# Editing a minibinder against 3-aminobutyryl-CoA ammonia lyase

The target was a bacterial 3-aminobutyryl-CoA ammonia lyase.

Target sequence: MTEAFLRVRVGSEDAHYGTIAAGAFVMQLFGDLATEITVRRDGDEGLLRAYESVEFLAPVRPGDFLECRARMIREGKTSRTFAAEAWKVVTTRQDLGESAADVLEEPVLVARAVGTTVVQAHLQRKTGAGAGSDRASS

Starting binder sequence: DDDDDEELDRELRELQREFQREMRRFAQRQERAYREYRRNGGGSSGDEEELYRAIARIAREFLEDQREHAERFDELLEKYQ

Co-folded model of the target and the binder:
Amino acid sequence: MTEAFLRVRVGSEDAHYGTIAAGAFVMQLFGDLATEITVRRDGDEGLLRAYESVEFLAPVRPGDFLECRARMIREGKTSRTFAAEAWKVVTTRQDLGESAADVLEEPVLVARAVGTTVVQAHLQRKTGAGAGSDRASS
Amino acid sequence: DDDDDEELDRELRELQREFQREMRRFAQRQERAYREYRRNGGGSSGDEEELYRAIARIAREFLEDQREHAERFDELLEKYQ
Repeated sequence: MTEAFLRVRVGSEDAHYGTIAAGAFVMQLFGDLATEITVRRDGDEGLLRAYESVEFLAPVRPGDFLECRARMIREGKTSRTFAAEAWKVVTTRQDLGESAADVLEEPVLVARAVGTTVVQAHLQRKTGAGAGSDRASS
Repeated sequence: DDDDDEELDRELRELQREFQREMRRFAQRQERAYREYRRNGGGSSGDEEELYRAIARIAREFLEDQREHAERFDELLEKYQ
């Protein structure tokens, strides 16, 4: 099963200070996960073909911590479809003070997406049996 | 053959640049919606409902562009098949 995971603290550069993180930041995280899934499956970064669904369900602010996961849910000859989710696990509490924050007992789903990467056949370096093994000959 | 692969790679990279421009535009539209919500005070359930409705609309329009982008991507792959 091909999966990828990351955890990040949202920086002020990733969002307007005191406001919600830009969609580009979250989608960049999903793109990074999709690239890792494609590398794990094929030994190539691939190209992101398109998203078929995207939802933003809750705000994200600087200082929040996100846990993001993606998994391959379908694959074709050259396509790899992934599903990705971003969950807020630590939230700032600026209502209580500039540095106040809480660990959430129940993480909050902030975004999810489904998309597809493509690796052309001549660029694929792995089969199921050989994934992650020896160097490919030139 | 190798010449077809190189041409396909170049054309796919051009589509990838278009994809990145679509992503930037999507993100900028979201930022504007959130900024308007904050400027209006935010915090009533009606204000939040309007924000999420705007976010859903922006996502829907982005996905329409993505469908067109996917069709062009698939057409290129079929052309060199």

All structures here were modeled, and every effect on binding is a computed estimate that no experiment has checked.

## Round 1: asparagine in place of Gln16 and Gln30, valine in place of Ile55

These binder edits made computed binding go down, so the starting design remained the template. Each shortened a side chain. Asn16 stayed against the target's Leu47 and added a hydrogen bond to the Leu48 backbone, but Asn30 lost glutamine's hydrogen bond to the backbone of target Gly23. On the binder's second helix, Val55 only grazed target Phe56, which isoleucine had rested against. The lost reach probably outweighed the new bond.

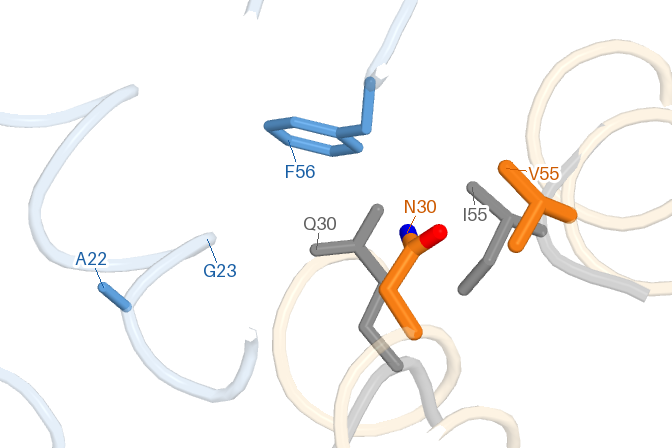
Asn30 and Val55 near target Gly23 and Phe56, with old side chains in gray, new ones in orange and target residues in blue. Throughout, dashed lines are the polar contacts of just the one model drawn; the text counts only contacts that most of the models share.

## Round 2: phenylalanine in place of Ala27, tyrosine in place of Gln66

This pair was predicted to bind far worse than the template. Phe27 touched target Ala24, as alanine had. Tyr66 spread along the target strand from Leu48 to Tyr51 but gave up glutamine's hydrogen bond to the Tyr51 backbone. The binder's Phe19 also came away from target Leu48 and Tyr51, and its Met23 from target Met27. The added bulk may have crowded out existing contacts.

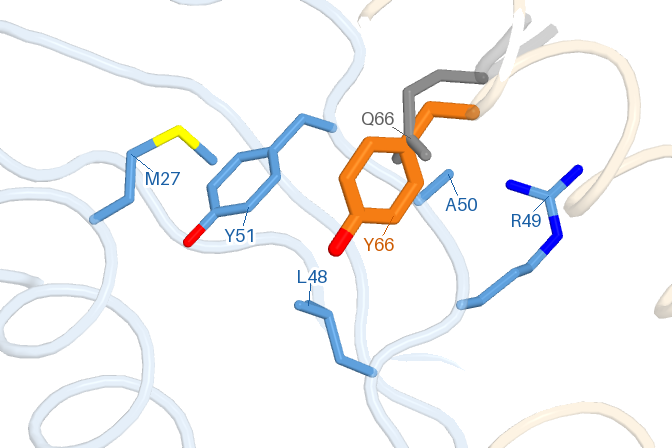
Tyrosine in place of Gln66, beside the target strand from Leu48 to Tyr51.

## Round 3: methionine in place of Leu8, asparagine in place of Tyr34

Computed binding went up, and this design became the template. Met8 lay against target Gln120, just as leucine had. Asn34 gave up tyrosine's contact with target Ile20 and only brushed His16 and Ala21, while the binder's Gln16 gained a hydrogen bond to the backbone of target Leu48. That bond may have helped, but the contacts at the edited positions did not explain the gain.

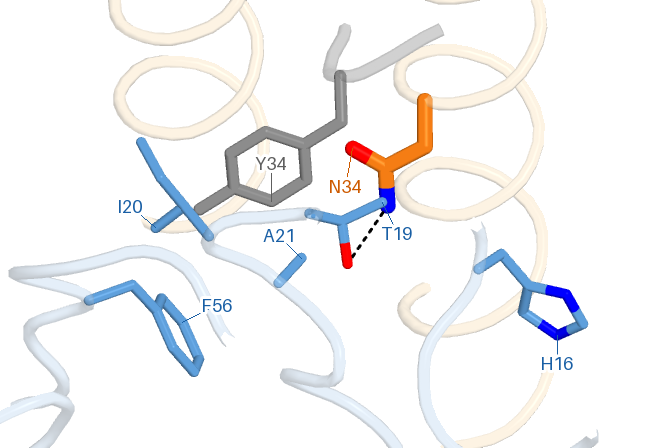
Asparagine in place of Tyr34, near target His16, Thr19, Ile20 and Ala21.

## Round 4: isoleucine in place of Leu12, histidine in place of Phe19, lysine in place of Arg38

The three edits were predicted to diminish binding and were dropped. Leu12 had sat against target Leu47 and Gln120, which Ile12 hardly reached. His19, smaller and more polar than phenylalanine, kept target Leu48 but lost Tyr51. Lys38 retained little of arginine's contact with target Tyr17. Even fairly conservative swaps thinned the packing along the first helix, a likely reason for the decline.

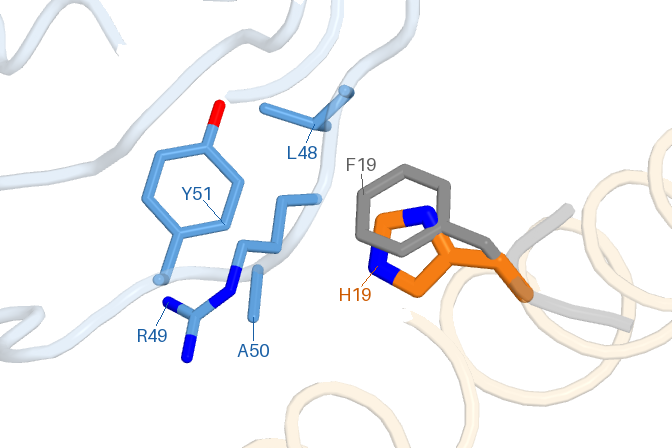
Histidine in place of Phe19, facing target Leu48 and Tyr51.

## Round 5: arginine in place of Phe26, valine in place of Ala27, glutamate in place of Asp74

Computed binding fell sharply, and the template was kept. Phe26 had rested on target Phe56, whereas Arg26 found no lasting partner. Val27 pressed more closely on target Ala24, and Glu74 preserved the salt bridge to target Arg49. The binder shifted position, and its Phe19 left target Tyr51. Putting a charge where two aromatic rings had met was a plausible cause, though the edits were not separated.

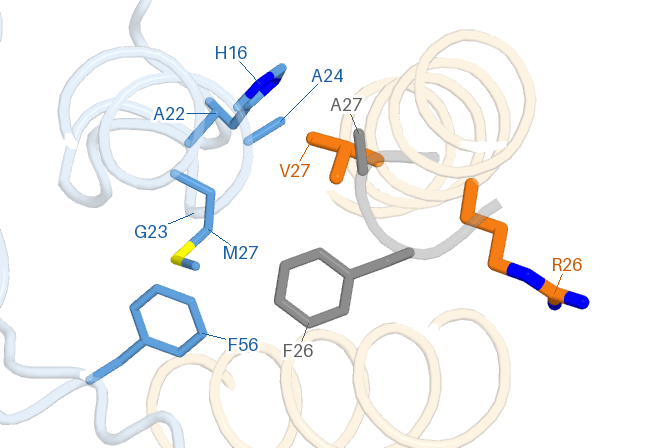
Arg26 and Val27 in place of phenylalanine and alanine, near target Ala24, Met27 and Phe56.

## Round 6: arginine in place of His69, proline in place of Leu77

This variant was predicted to bind worse and was set aside. Arg69 hydrogen-bonded to the backbone of target Leu48 and Arg49, which histidine had only skimmed. Pro77, however, lost leucine's contact with target Val118, and the binder's Asp9 and Gln16 lost hydrogen bonds to target His122 and Leu48. Proline cannot donate a backbone hydrogen bond, so it may have unsettled the end of the second helix.

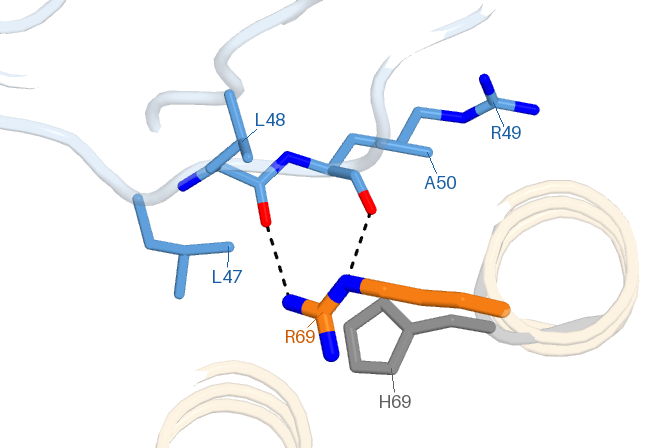
Arginine in place of His69, alongside target Leu48 and Arg49.

## Round 7: valine in place of Ile55, isoleucine in place of Gln66

Computed binding went down steeply, leaving the template unchanged. Val55 lost isoleucine's contacts with target Ile20 and Phe56. Ile66 touched target Tyr51, but its hydrocarbon side chain could not replace glutamine's hydrogen bond to the backbone there. The binder's Phe62 and Leu63 also let go of Tyr51, suggesting that the second helix had loosened from the strand.

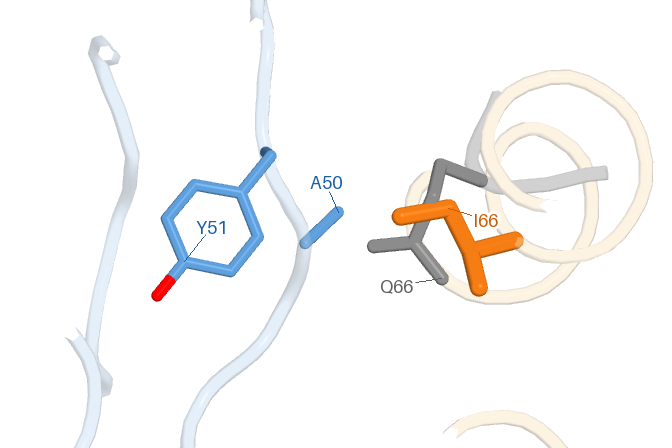
Isoleucine in place of Gln66, next to target Ala50 and Tyr51.

## Round 8: serine in place of Asp9, arginine in place of Gln30, glutamine in place of Ala59

These edits were predicted to diminish binding greatly and were discarded. In the template, Asp9 hydrogen-bonded to target Gln120 and His122, Gln30 bonded to the backbone of target Ala24, and Ala59 lay close to target Val54 and Phe56. The variant could not be placed reliably on the target, so its contacts offered no explanation. Serine may have been too short, or the other two too bulky.

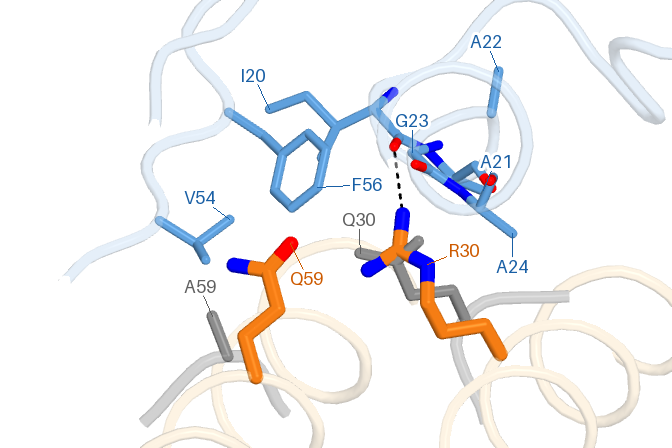
Arg30 and Gln59 in place of glutamine and alanine, shown with target Gly23, Ala24, Val54 and Phe56.

## Round 9: glutamate in place of Gln16, lysine in place of Phe19, leucine in place of Phe26

The result was a large drop in computed binding, and the template stayed. Glu16 lost the contact with target Leu47 and the hydrogen bond to the Leu48 backbone; unlike glutamine, a charged glutamate has no side-chain hydrogen to donate. Lys19 bonded to that backbone instead but abandoned target Tyr51. Leu26 met target Gly23 and Ala24 rather than Phe56. Together with rounds 4 and 5, this suggested that both binder phenylalanines suited their aromatic partners.

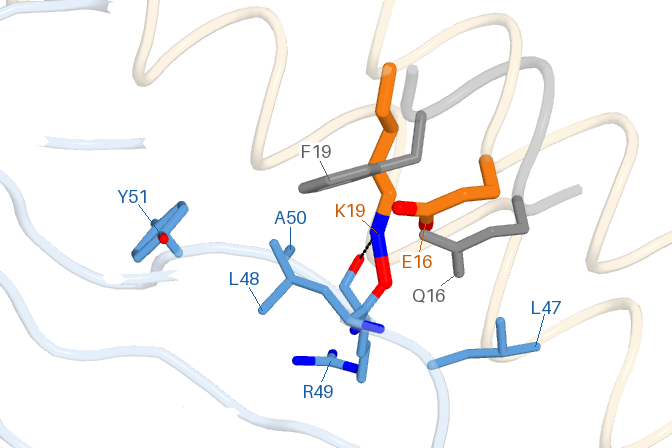
Glu16 and Lys19 in place of glutamine and phenylalanine, along target Leu47 to Tyr51.

## Round 10: threonine in place of Ala59, glycine in place of Ala70, serine in place of Gln81

This combination was predicted to boost binding and became the new template. Thr59 settled against target Val54, which alanine had scarcely reached. Ala70 had only brushed target Arg49 and Ala50, whereas Gly70 hydrogen-bonded to Arg49 through its own backbone, perhaps because removing the methyl group allowed a closer approach. Position 81 stayed clear of the target.

Elsewhere, the binder's Arg35 gained contact with target Tyr17, and its Gln30 lost the bond to target Ala24. A snugger second helix was a reasonable explanation, although no single edit could take the credit.

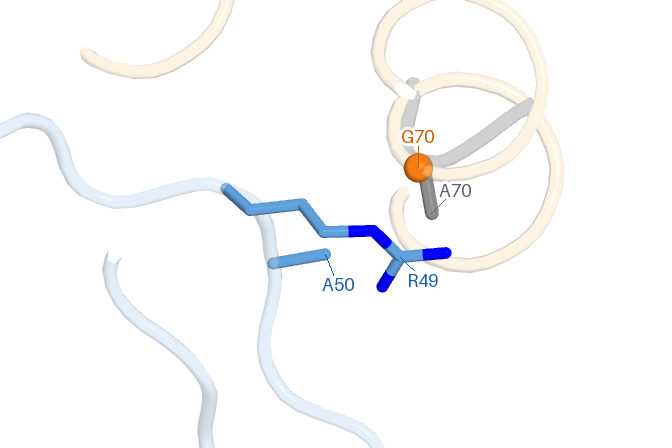
Glycine in place of Ala70, opposite target Arg49 and Ala50.

## Round 11: leucine in place of Gln30, histidine in place of Glu31, tryptophan in place of Tyr52

Computed binding was essentially unchanged, so the template was retained. Leu30 covered target Gly23 and Phe56 much as glutamine had. His31 traded contact with target Tyr17 for glancing ones nearby. Tyr52 had touched target Ile20, and the larger Trp52 extended across Phe56 through Pro59 as well, yet the broader footprint brought no net gain.

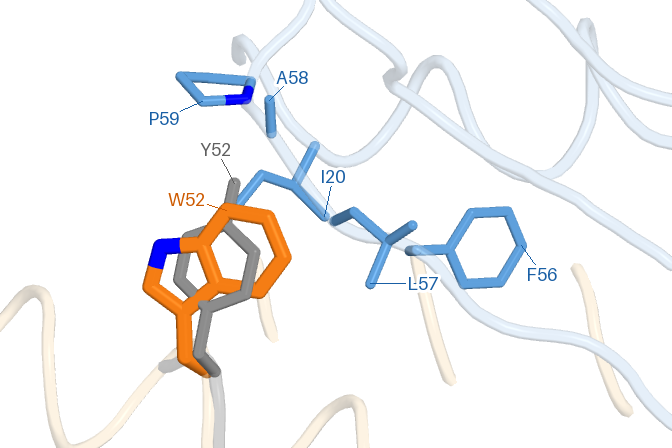
Tryptophan in place of Tyr52, by target Ile20 and the stretch from Phe56 to Pro59.

## Round 12: histidine in place of Glu31, tryptophan in place of Tyr52

This pair was predicted to bind about as well as the template and was not adopted. His31 contacted target His16 instead of Tyr17, and Trp52 exchanged target Ile20 for Phe56, Ala58 and Pro59. The binder's Gln30 regained its bond to the backbone of target Ala24. Comparison with round 11 suggested that glutamine and leucine served equally well at position 30.

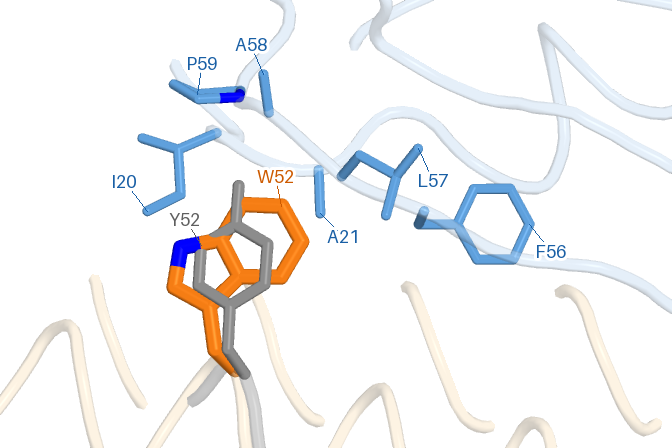
Tryptophan in place of Tyr52, near target Phe56, Ala58 and Pro59.

## Round 13: phenylalanine in place of Leu12, serine in place of Asn34, leucine in place of Asp74

The design was predicted to bind much worse and was dropped. Phe12 kept leucine's partners, target Leu47 and Gln120, but the binder's nearby Asp9 lost its bonds to target Gln120 and His122. In the current template, Asn34 hydrogen-bonded to target Thr19 and the Ala21 backbone; the shorter Ser34 merely rested against Tyr17. Uncharged Leu74 could not form the salt bridge to target Arg49. Any of these polar losses could have contributed.

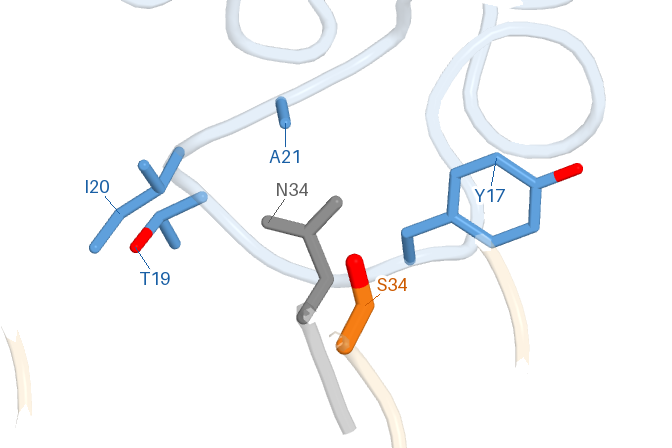
Serine in place of Asn34, beside target Tyr17, Thr19 and Ala21.

## Round 14: histidine in place of Glu31, alanine in place of Asn40

Computed binding held level, and the template carried on. His31 leaned on target Tyr17 as glutamate had, so the negative charge seemed dispensable. Neither asparagine nor alanine at binder position 40 engaged the target.

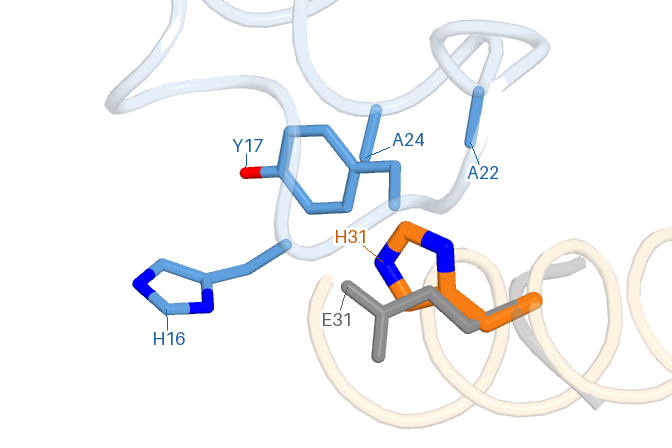
Histidine in place of Glu31, near target His16 and Tyr17.

## Round 15: leucine in place of Gln30, tryptophan in place of Tyr52

These edits left computed binding about where it was and were not kept. Leu30 held on to target Phe56 but lost Gly23. Trp52 retained target Ile20 and added Phe56, Ala58 and Pro59. Once again, a wider aromatic contact in this region showed no predicted advantage.

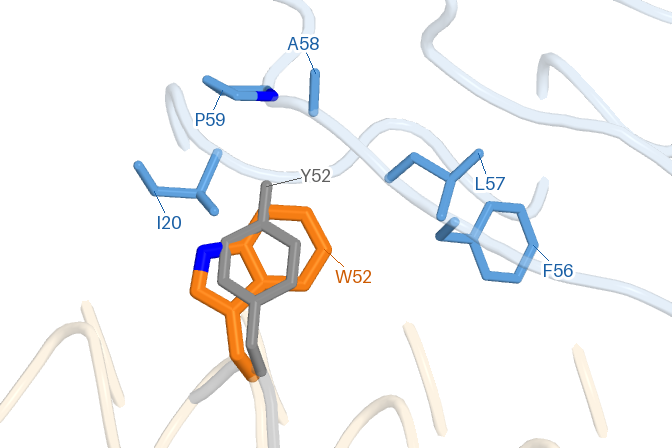
Tryptophan in place of Tyr52, with target Ile20, Phe56, Ala58 and Pro59.

## Round 16: proline in place of Asp9, methionine in place of Phe73

Computed binding went down, so the template stood. Pro9 lost aspartate's hydrogen bonds to target Gln120 and His122, and the binder's Asp5 also left His122, possibly because proline disturbed the first helix. Met73 kept target Arg49 and Val118 but missed Leu47, which the broader phenylalanine ring had also covered.

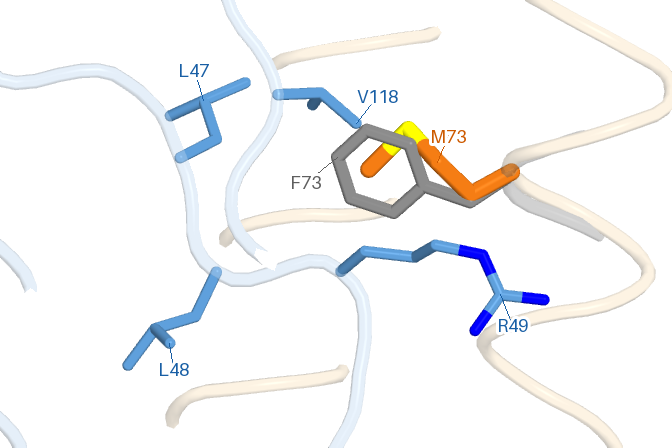
Methionine in place of Phe73, near target Leu47, Arg49 and Val118.

## Round 17: histidine in place of Glu31, alanine in place of Arg53

No real change in binding was predicted, and the template was unaltered. His31 kept glutamate's contact with target Tyr17 and added His16. Binder position 53 had no lasting partner before or after, which fit the neutral result.

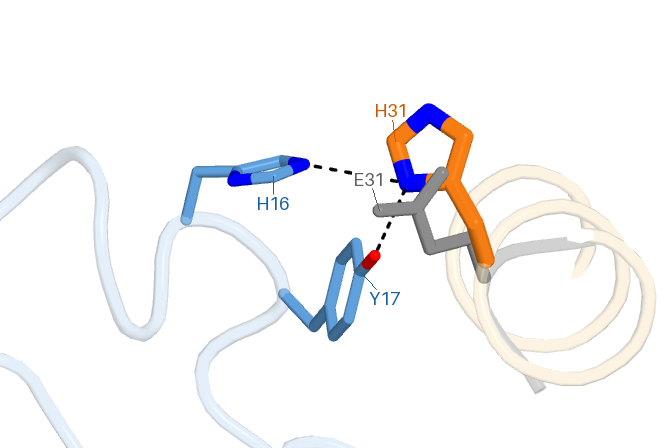
Histidine in place of Glu31, next to target His16 and Tyr17.

## Round 18: methionine in place of Gln66, tyrosine in place of Leu77

This pair was predicted to diminish binding severely and was discarded. Met66 touched target Ala50 and Tyr51 but lacked the hydrogen bond to the Tyr51 backbone. Tyr77 kept target Val118 and added Thr78, while the binder's Phe19 and Ile55 lost target Tyr51 and Phe56, respectively. Tyrosine, isoleucine and methionine at position 66 had all lost the same bond in designs with much lower computed binding. That pointed to glutamine's amide, although each came with another edit.

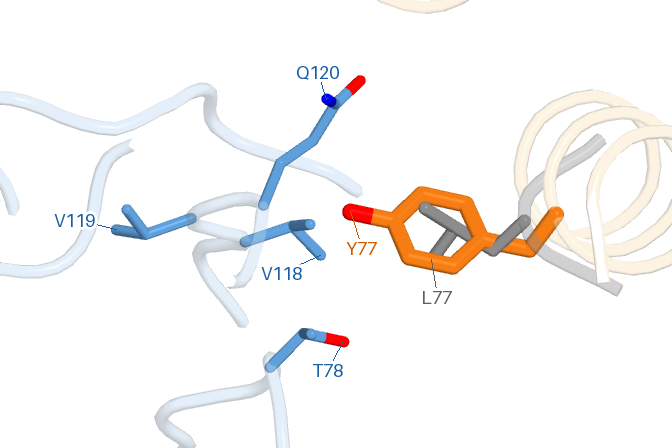
Tyrosine in place of Leu77, near target Thr78 and Val118.

## The final design

The round 10 template was the best overall and was predicted to bind better than the start, with a confidently modeled interface. It carried Met8 and Asn34 from round 3, plus Thr59, Gly70 and Ser81.

Final binder sequence: DDDDDEEMDRELRELQREFQREMRRFAQRQERANREYRRNGGGSSGDEEELYRAIARITREFLEDQREHGERFDELLEKYS

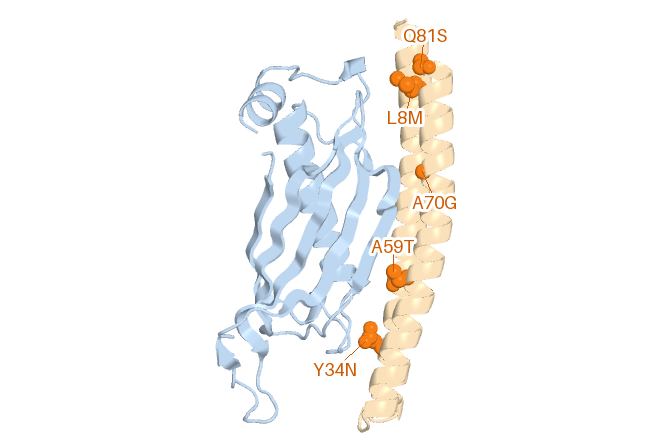
The final complex, with the target in pale blue, the binder in pale orange and side chains that differ from the start as orange spheres.

## What this target wants from a binder

The predictions favored close packing along the target strand from Leu47 to Phe56. That meant phenylalanines at binder positions 19, 26 and 73, facing target Tyr51, Phe56 and Leu47 respectively, with binder Leu12 against target Leu47, Ile55 against Phe56 and Leu77 against Val118. Small residues at binder positions 59 and 70, threonine and glycine, accompanied a predicted gain.

They also favored polar groups with the right reach. The strongest case was binder Gln66, bonded to the target's Tyr51 backbone. Binder Gln16 similarly met the Leu48 backbone, Asp9 held target Gln120 and His122, Asn34 held Thr19 and Ala21, and Asp74 paired with Arg49.

Since edits always came in groups, these preferences remain inferences. The models tolerated leucine at binder position 30, histidine at 31, tryptophan at 52 and alanine at 40 or 53. They argued against proline in the helices, charges replacing the interface phenylalanines, valine at 55, and trading a well-placed hydrogen bond for more hydrophobic surface at 66.